The target is an EthD domain-containing protein from Sphingomonadales: MVGISTVALIERRVDISRSLFTRYWRDVHGVMAARIPGFASYTQYHVTPIDASAEPFEGIAIVTYRTEDDRAGLIHSEVTQHIHLDEQNVFRRALLYNLEEGASRHLCGSAEAEGQVMFVVVEAGHDSDAALAALNDTAIYLAAYDLRGGDPSRWNLTDAGERIFIALLHGIWPDRDSAIAASRSCDGVAYLLDERHVMVKDGRATPVGLRGLDAVKTIEEAGADNQLTDAVVRAVYGTSAAP

The starting design is a 70-residue minibinder: GRFVIDTDELVDEIEELVNSLLEENPNITEEELRDIVKEKFKKKYSDEEFEFVKQYIDELVEFLYAEFKK

Computed backbone of the complex, before any changes:
Amino acid sequence: MVGISTVALIERRVDISRSLFTRYWRDVHGVMAARIPGFASYTQYHVTPIDASAEPFEGIAIVTYRTEDDRAGLIHSEVTQHIHLDEQNVFRRALLYNLEEGASRHLCGSAEAEGQVMFVVVEAGHDSDAALAALNDTAIYLAAYDLRGGDPSRWNLTDAGERIFIALLHGIWPDRDSAIAASRSCDGVAYLLDERHVMVKDGRATPVGLRGLDAVKTIEEAGADNQLTDAVVRAVYGTSAAP
Amino acid sequence: GRFVIDTDELVDEIEELVNSLLEENPNITEEELRDIVKEKFKKKYSDEEFEFVKQYIDELVEFLYAEFKK
């Protein structure tokens, strides 16, 4: 069994554009997060809901760890404080589900298959097994994450009465039209992938996870003043702004 | 003072050198590769700048070497 996973369902900060959200999450927040020790893998999926009136997630992050001790140790990392302060700059809400070993299942195919990636999020009160079975009929790749054992994030938001999500389904279809058709056959909220960024692979930050392309401009556009300290700027973008 | 390093340019330069060295000597060890890359970049930067650059070299050499060995 591959290690343990954390799944994040991410809403964009309401007063920034989708374009700014995409750049900020990839180039500012994500680059800093890729330096957290202990990640075995970290992938950002930038997504758009098929039904614009549905749940407003625009990002999905999947992080894996070799061991629970690695995940439990994250709160002691030096970068954690900067990351916590940064979430208010980019996310309206991030729901983090810390999954136990065995909470993920691979059903068919390869995650590297060519095609349209689609995610389906299943809310409590709906039949996640039926949704998974419906998707499995047509998917060329399919995996499922059981969210029921996880704890949602509490970053700066108290969500008493918040909707409870029980499954994340991750699949690939031959094309966009077949993915959309599959989404109509299952009782969940579907999201098409716009961009995938592998930030950490095999325990190592990738070139994408190391780059801080135009990040200072992006920080300024977002009004993210707490991310303009010399320590953060130097660590992420290779620039010192010492007065 | 202040120093400025364009990390996108740095990553591109390190990747280019590392990939070139691996192509020229596929049997190079990771330690040998890291040492050659560090020596090449050491002369471009002040001691303070190189401590920052060294982190990128270590991470990229480790990543690219592992990918090459697949």
């Amino acid at each position: 069994m591959v290690g343990i996973s954390t799944v994040a369902l991410i809403e964009r900060r309401v007063d920034i554009s989708r374009s700014l959200f995409t750049r900020y999450w990839r180039d500012v927040h994500g680059v800093m997060a890729a330096r957290i020790p202990g990640f075995a893998s970290y992938t950002q999926y930038h997504v758009t809901p098929i039904d614009a009136s549905a749940e407003p997630f625009e990002g999905i992050a999947i992080v894996t760890y070799r061991t629970e001790d690695d995940r439990a140790g994250l709160i002691h990392s030096e970068v954690t404080q900067h990351i916590h302060l940064d979430e208010q700059n980019v996310f309206r809400r991030a729901l983090l589900y810390n999954l136990e070993e065995g909470a993920s299942r691979h059903l068919c195919g390869s995650a590297e298959a060519e095609g349209q990636v689609m995610f389906v999020v299943v809310e409590a009160g709906h039949d996640s097994d039926a949704a998974l079975a419906a998707l499995n009929d047509t998917a060329i790749y399919l995996a499922a994450y059981d969210l029921r054992g996880g704890d949602p994030s509490r970053w700066n938001l108290t969500d008493a009465g918040e909707r409870i999500f029980i499954a994340l389904l991750h699949g690939i279809w031959p094309d966009r039209d077949s993915a959309i058709a599959a989404s109509r056959s299952c009782d969940g909220v579907a999201y098409l992938l716009d961009e995938r960024h592998v930030m950490v692979k095999d325990g190592r930050a990738t070139p994408v996870g190391l780059r801080g392309l135009d990040a200072v401009k992006t920080i300024e556009e977002a009004g993210a003043d707490n991310q303009l300290t010399d320590a953060v700027v130097r660590a992420v973008y290779g620039t010192s702004a010492a007065p | 003072g202040r120093f400025v390093i364009d990390t996108d340019e740095l990553v591109d330069e390190i990747e280019e050198l590392v990939n070139s060295l691996l192509e020229e000597n596929p049997n190079i060890t990771e330690e040998e590769l890291r040492d050659i890359v560090k020596e090449k970049f050491k002369k471009k930067y002040s001691d303070e700048e190189f401590e920052f650059v060294k982190q990128y070299i270590d991470e990229l050499v480790e990543f690219l070497y592992a990918e090459f060995k697949k």

The site lies mainly near the end of the target sequence. It includes a charged loop (K201, D202, R204), a helical stretch (P207, L210, R211) and a segment leading into a strand (G238 to S240). Structures here are computed rather than measured, as is every verdict on whether binding rises, falls or holds. The starting design, initially the best design so far, cannot be placed reliably on the target. All substitutions are in the binder.

The first round tries E67K, reversing a charge in the binder's third helix, where the glutamate has no known partner. The variant is predicted to underperform the best design so far. It also lacks a dependable pose, so no contact explains the loss, and E67 stays.

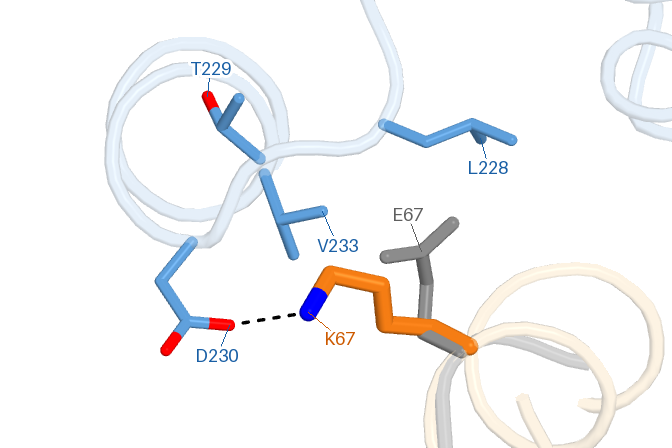
E67K near target L228, T229, D230 and V233, with the old binder laid onto the new pose, the old side chain gray, the new one orange and target residues blue. Throughout, dashed lines are the polar contacts of just the one model drawn; the text follows the consensus of the predictions, so the two can differ.

Next, A66G removes a methyl group from the neighboring residue, whose contacts are equally unknown. The prediction is a worse binder, still without a settled position. Glycine makes the backbone more flexible and may weaken the helix, so alanine is kept.

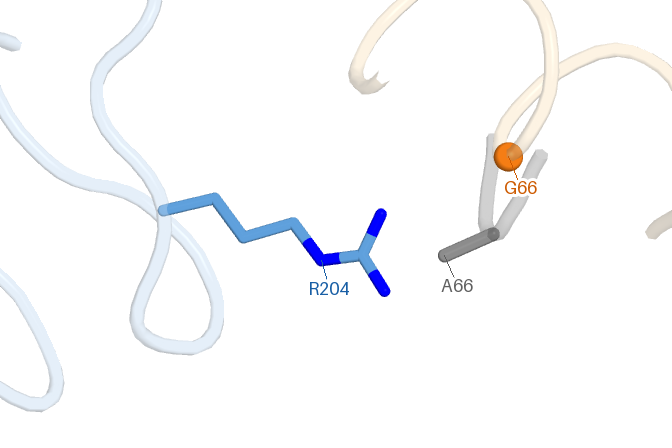
A66G beside target R204.

The binder is then altered by F63Y, adding a hydroxyl to a third-helix ring with no established contacts. Its modelled grip is loosened. The pose remains uncertain, but aromatic character alone seems insufficient to replace this phenylalanine.

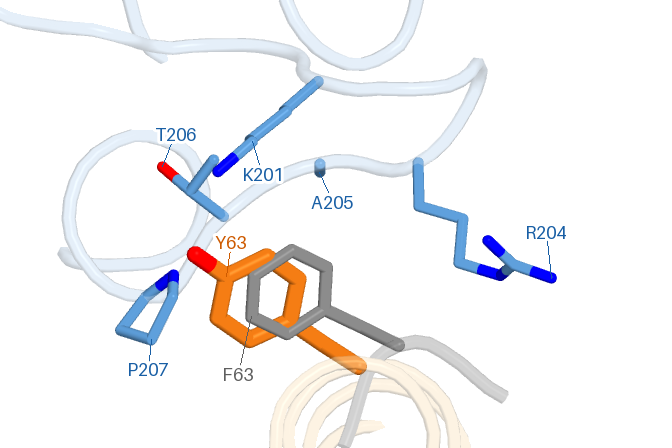
F63Y with target K201 and R204 to P207.

F63K exchanges the same ring for a flexible, positively charged chain. This variant is expected to underperform the best design so far, and it too has no reliable placement. Like tyrosine, lysine brings polarity to a position that may prefer none.

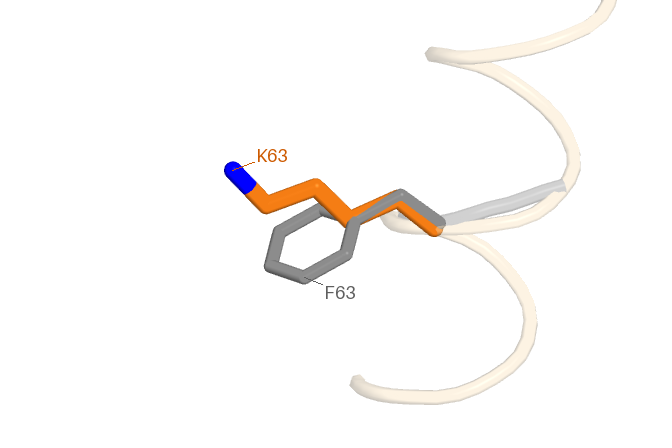
F63K, with the old binder laid onto the new pose and no target residue close enough to draw.

F63Q offers that position a neutral amide. The computed result is a worse binder, again with no contacts to trust. Charge therefore cannot be the whole explanation, and a preference for a nonpolar side chain fits all three substitutions. F63 stays.

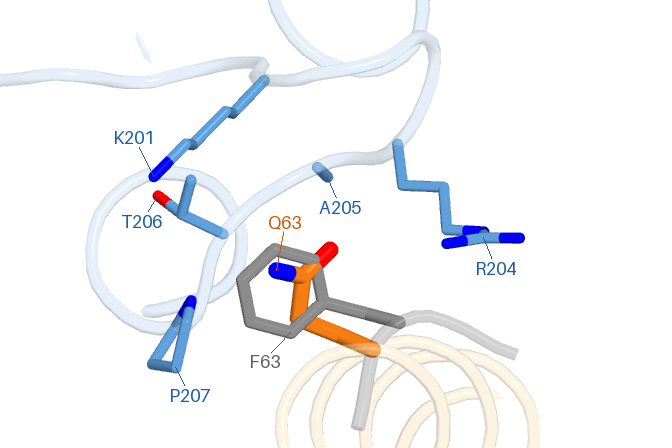
F63Q with target K201 and R204 to P207.

F3G strips the side chain from a residue in the binder's opening strand, which has no assignable partner. The predicted grip weakens and the placement stays unresolved. Glycine is a poor strand former, a possible reason for the loss, and F3 is retained.

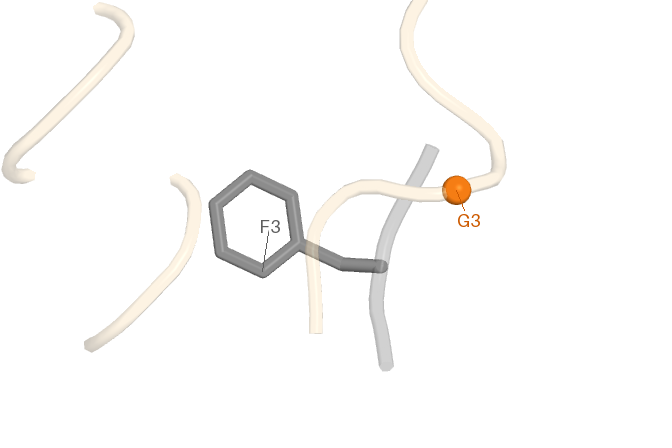
F3G, with the old binder laid onto the new pose and no target residue within drawing range.

F52D puts a small acid in place of another third-helix ring with unknown contacts. The variant is predicted to perform about like the best design so far, and it is not adopted. Since neither has a dependable pose, the tie says little about what F52 could do in a defined complex.

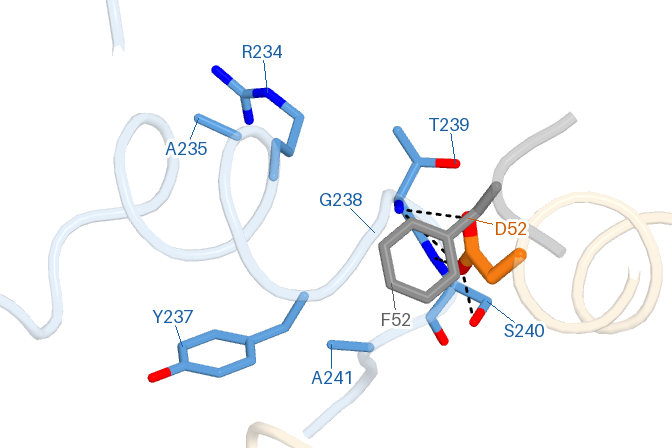
F52D with target R234, A235 and Y237 to A241.

E62D shortens a third-helix acid by one methylene, again at a position with no known partner. The prediction is a better binder, and it becomes the best design so far. A credible pose now emerges, in which D62 rests against target R204 and forms a salt bridge, an attraction between opposite charges. The shorter chain may hold its carboxylate in a better position for the arginine, though that contact alone hardly explains why the whole binder settles.

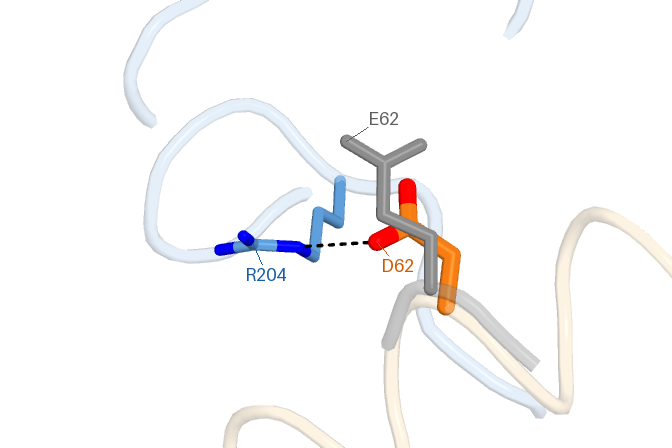
E62D beside target R204.

With D62 in place, the binder is altered by V11I. In the first helix, V11 nestles against target P207 and R211. The modelled grip is loosened greatly, and the reliable pose is lost. Isoleucine is only one carbon larger, which suggests a pocket too snug for the extra bulk. V11 stays.

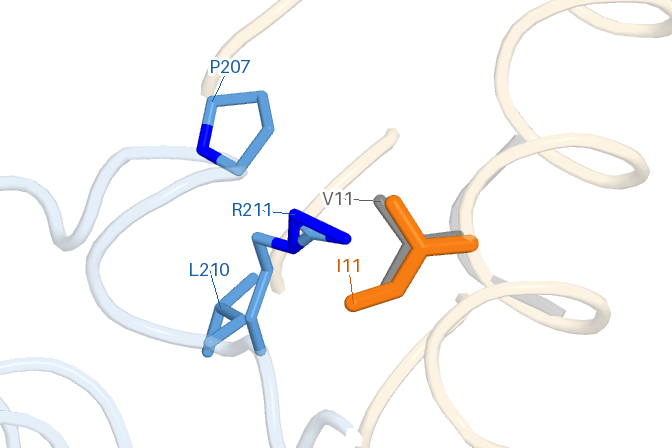
V11I with target P207, L210 and R211.

One helical turn along, E15K replaces a glutamate that lies against target P207 and makes a salt bridge to R211. The variant is predicted to fall far short of the best design so far, and its position on the target becomes uncertain. Lysine probably turns attraction to the arginine into repulsion, so the acid is kept.

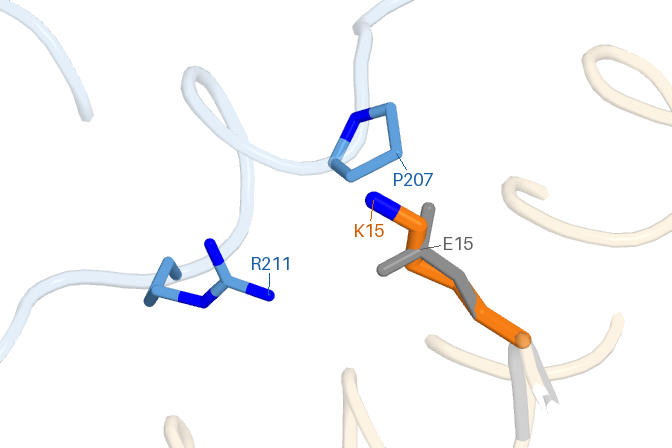
E15K with target P207 and R211, the variant laid onto the earlier design's pose.

R2S shrinks an arginine in the opening strand that only grazes target V233 and S240. Essentially no change in binding is computed. The serine still brushes S240, and apparently there was little interaction to lose. R2 remains.

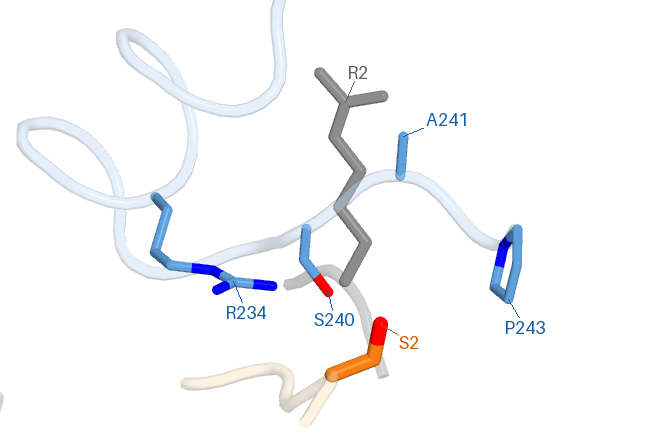
R2S with target R234, S240, A241 and P243, the old binder laid onto the new pose.

D8S changes a first-helix aspartate that sits against target R211 and L213 and forms a salt bridge with R211. The predicted grip is tightened greatly, and the design carrying both D62 and S8 becomes the best design so far. Serine still lies against both target residues, but the salt bridge gives way to a hydrogen bond between the backbones of S8 and R211. A small, neutral side chain may let the two chains fit more closely and avoid the cost of partly burying a charge. With binder D12 and E15 also pairing with R211, this acid may have been surplus.

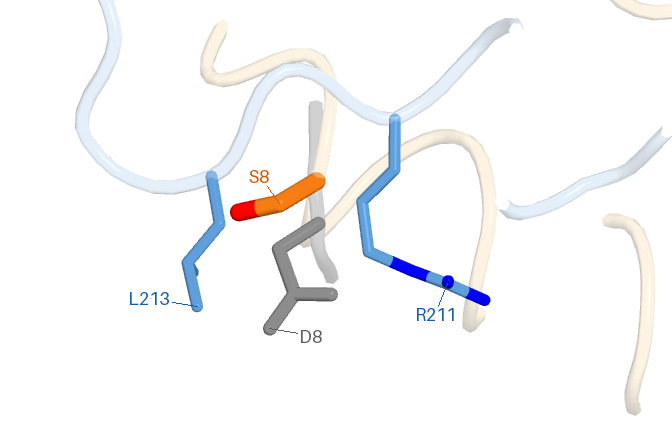
D8S with target R211 and L213.

K40E reverses a charge in the second helix, where the lysine makes no lasting contact with the target. The variant is expected to perform much like the best design so far. Glutamate finds no steady partner either, consistent with a position outside the interface, and K40 is left as it is.

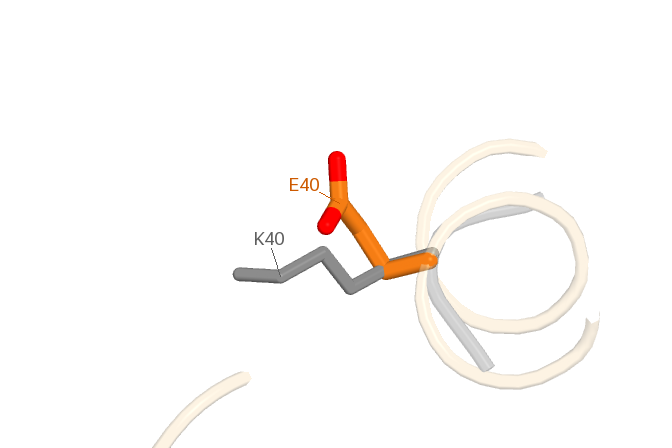
K40E, with no target residue near enough to show.

F63S returns to a ring that now lies across target K201, R204, T206 and P207. The prediction is a far worse binder. Serine touches R204 and hydrogen-bonds to the backbone of target A205, but gives up the rest of that packing. Elsewhere, binder D62 no longer packs against R204, and the backbone hydrogen bond from binder I5 to target G238 disappears. The nonpolar ring probably anchors the binder against the proline and the hydrocarbon parts of the surrounding side chains, which would also account for the results with tyrosine, lysine and glutamine. F63 is kept.

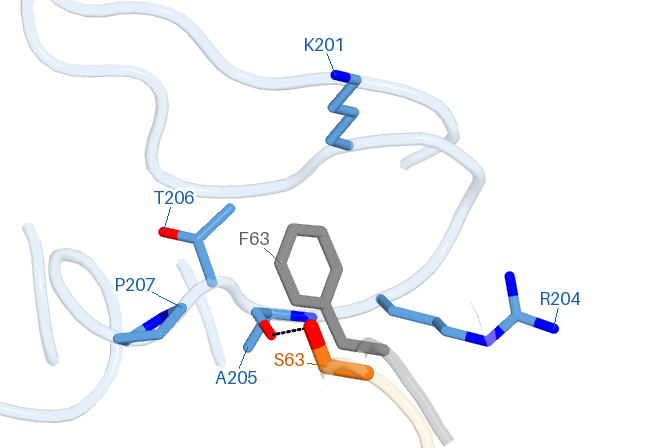
F63S with target K201 and R204 to P207.

E67Q neutralizes a glutamate that leans on target K201 and forms a salt bridge with it, while sitting close to the like charge of target D202. The modelled grip is loosened, so E67 stays. Glutamine still touches K201 and makes a hydrogen bond to it, but binder F63 loses its own contact with that lysine. The salt bridge seems worth more than any relief of repulsion from D202, perhaps because it holds K201 against the ring. A preference for acid also fits the earlier E67K result.

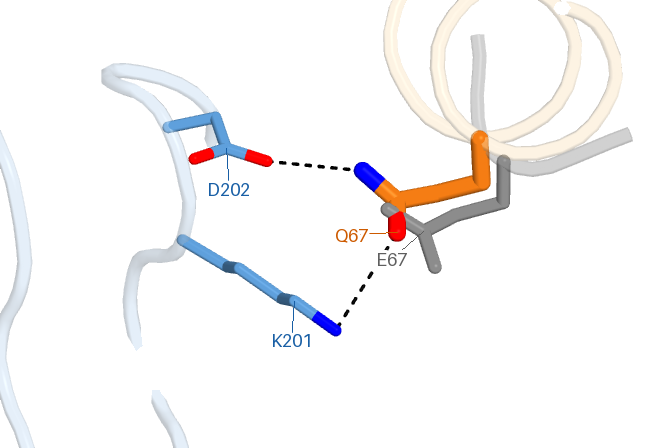
E67Q with target K201 and D202.

The best design overall carries D8S/E62D and is predicted to bind far better than the start, with a confidently modelled interface: GRFVIDTSELVDEIEELVNSLLEENPNITEEELRDIVKEKFKKKYSDEEFEFVKQYIDELVDFLYAEFKK

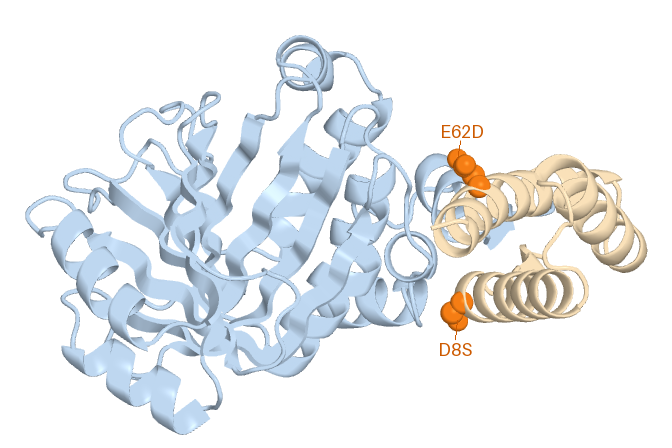
The final complex, with the target pale blue, the binder pale orange and the side chains that differ from the start as orange spheres.

The predictions favor a binder that fits closely around target P207 and L210 and meets the nearby positive charges with well-placed acids. Binder position 63 favors phenylalanine, and position 11 favors valine over the bulkier isoleucine. The favored acids are glutamate at 15 for target R211, aspartate at 62 for target R204 and glutamate at 67 for target K201. Position 8 does better with a small, neutral serine, whose backbone pairs with R211. Alanine at 66, against target R204, is preferred to glycine.

Other modelled contacts support this core, though the rounds test them little or not at all. The backbones of binder F3 and I5 pair with target S240 and G238, binder Y56, E59 and L60 cover target L210, and Y56 also hydrogen-bonds to target R35. Binder positions 2 and 40 look tolerant, although R2 reaches target D230 in the final model. The predictions argue against polar replacements at 63, extra bulk at 11, lysine at 15, loss of the acid at 67 and glycine at 3 or 66.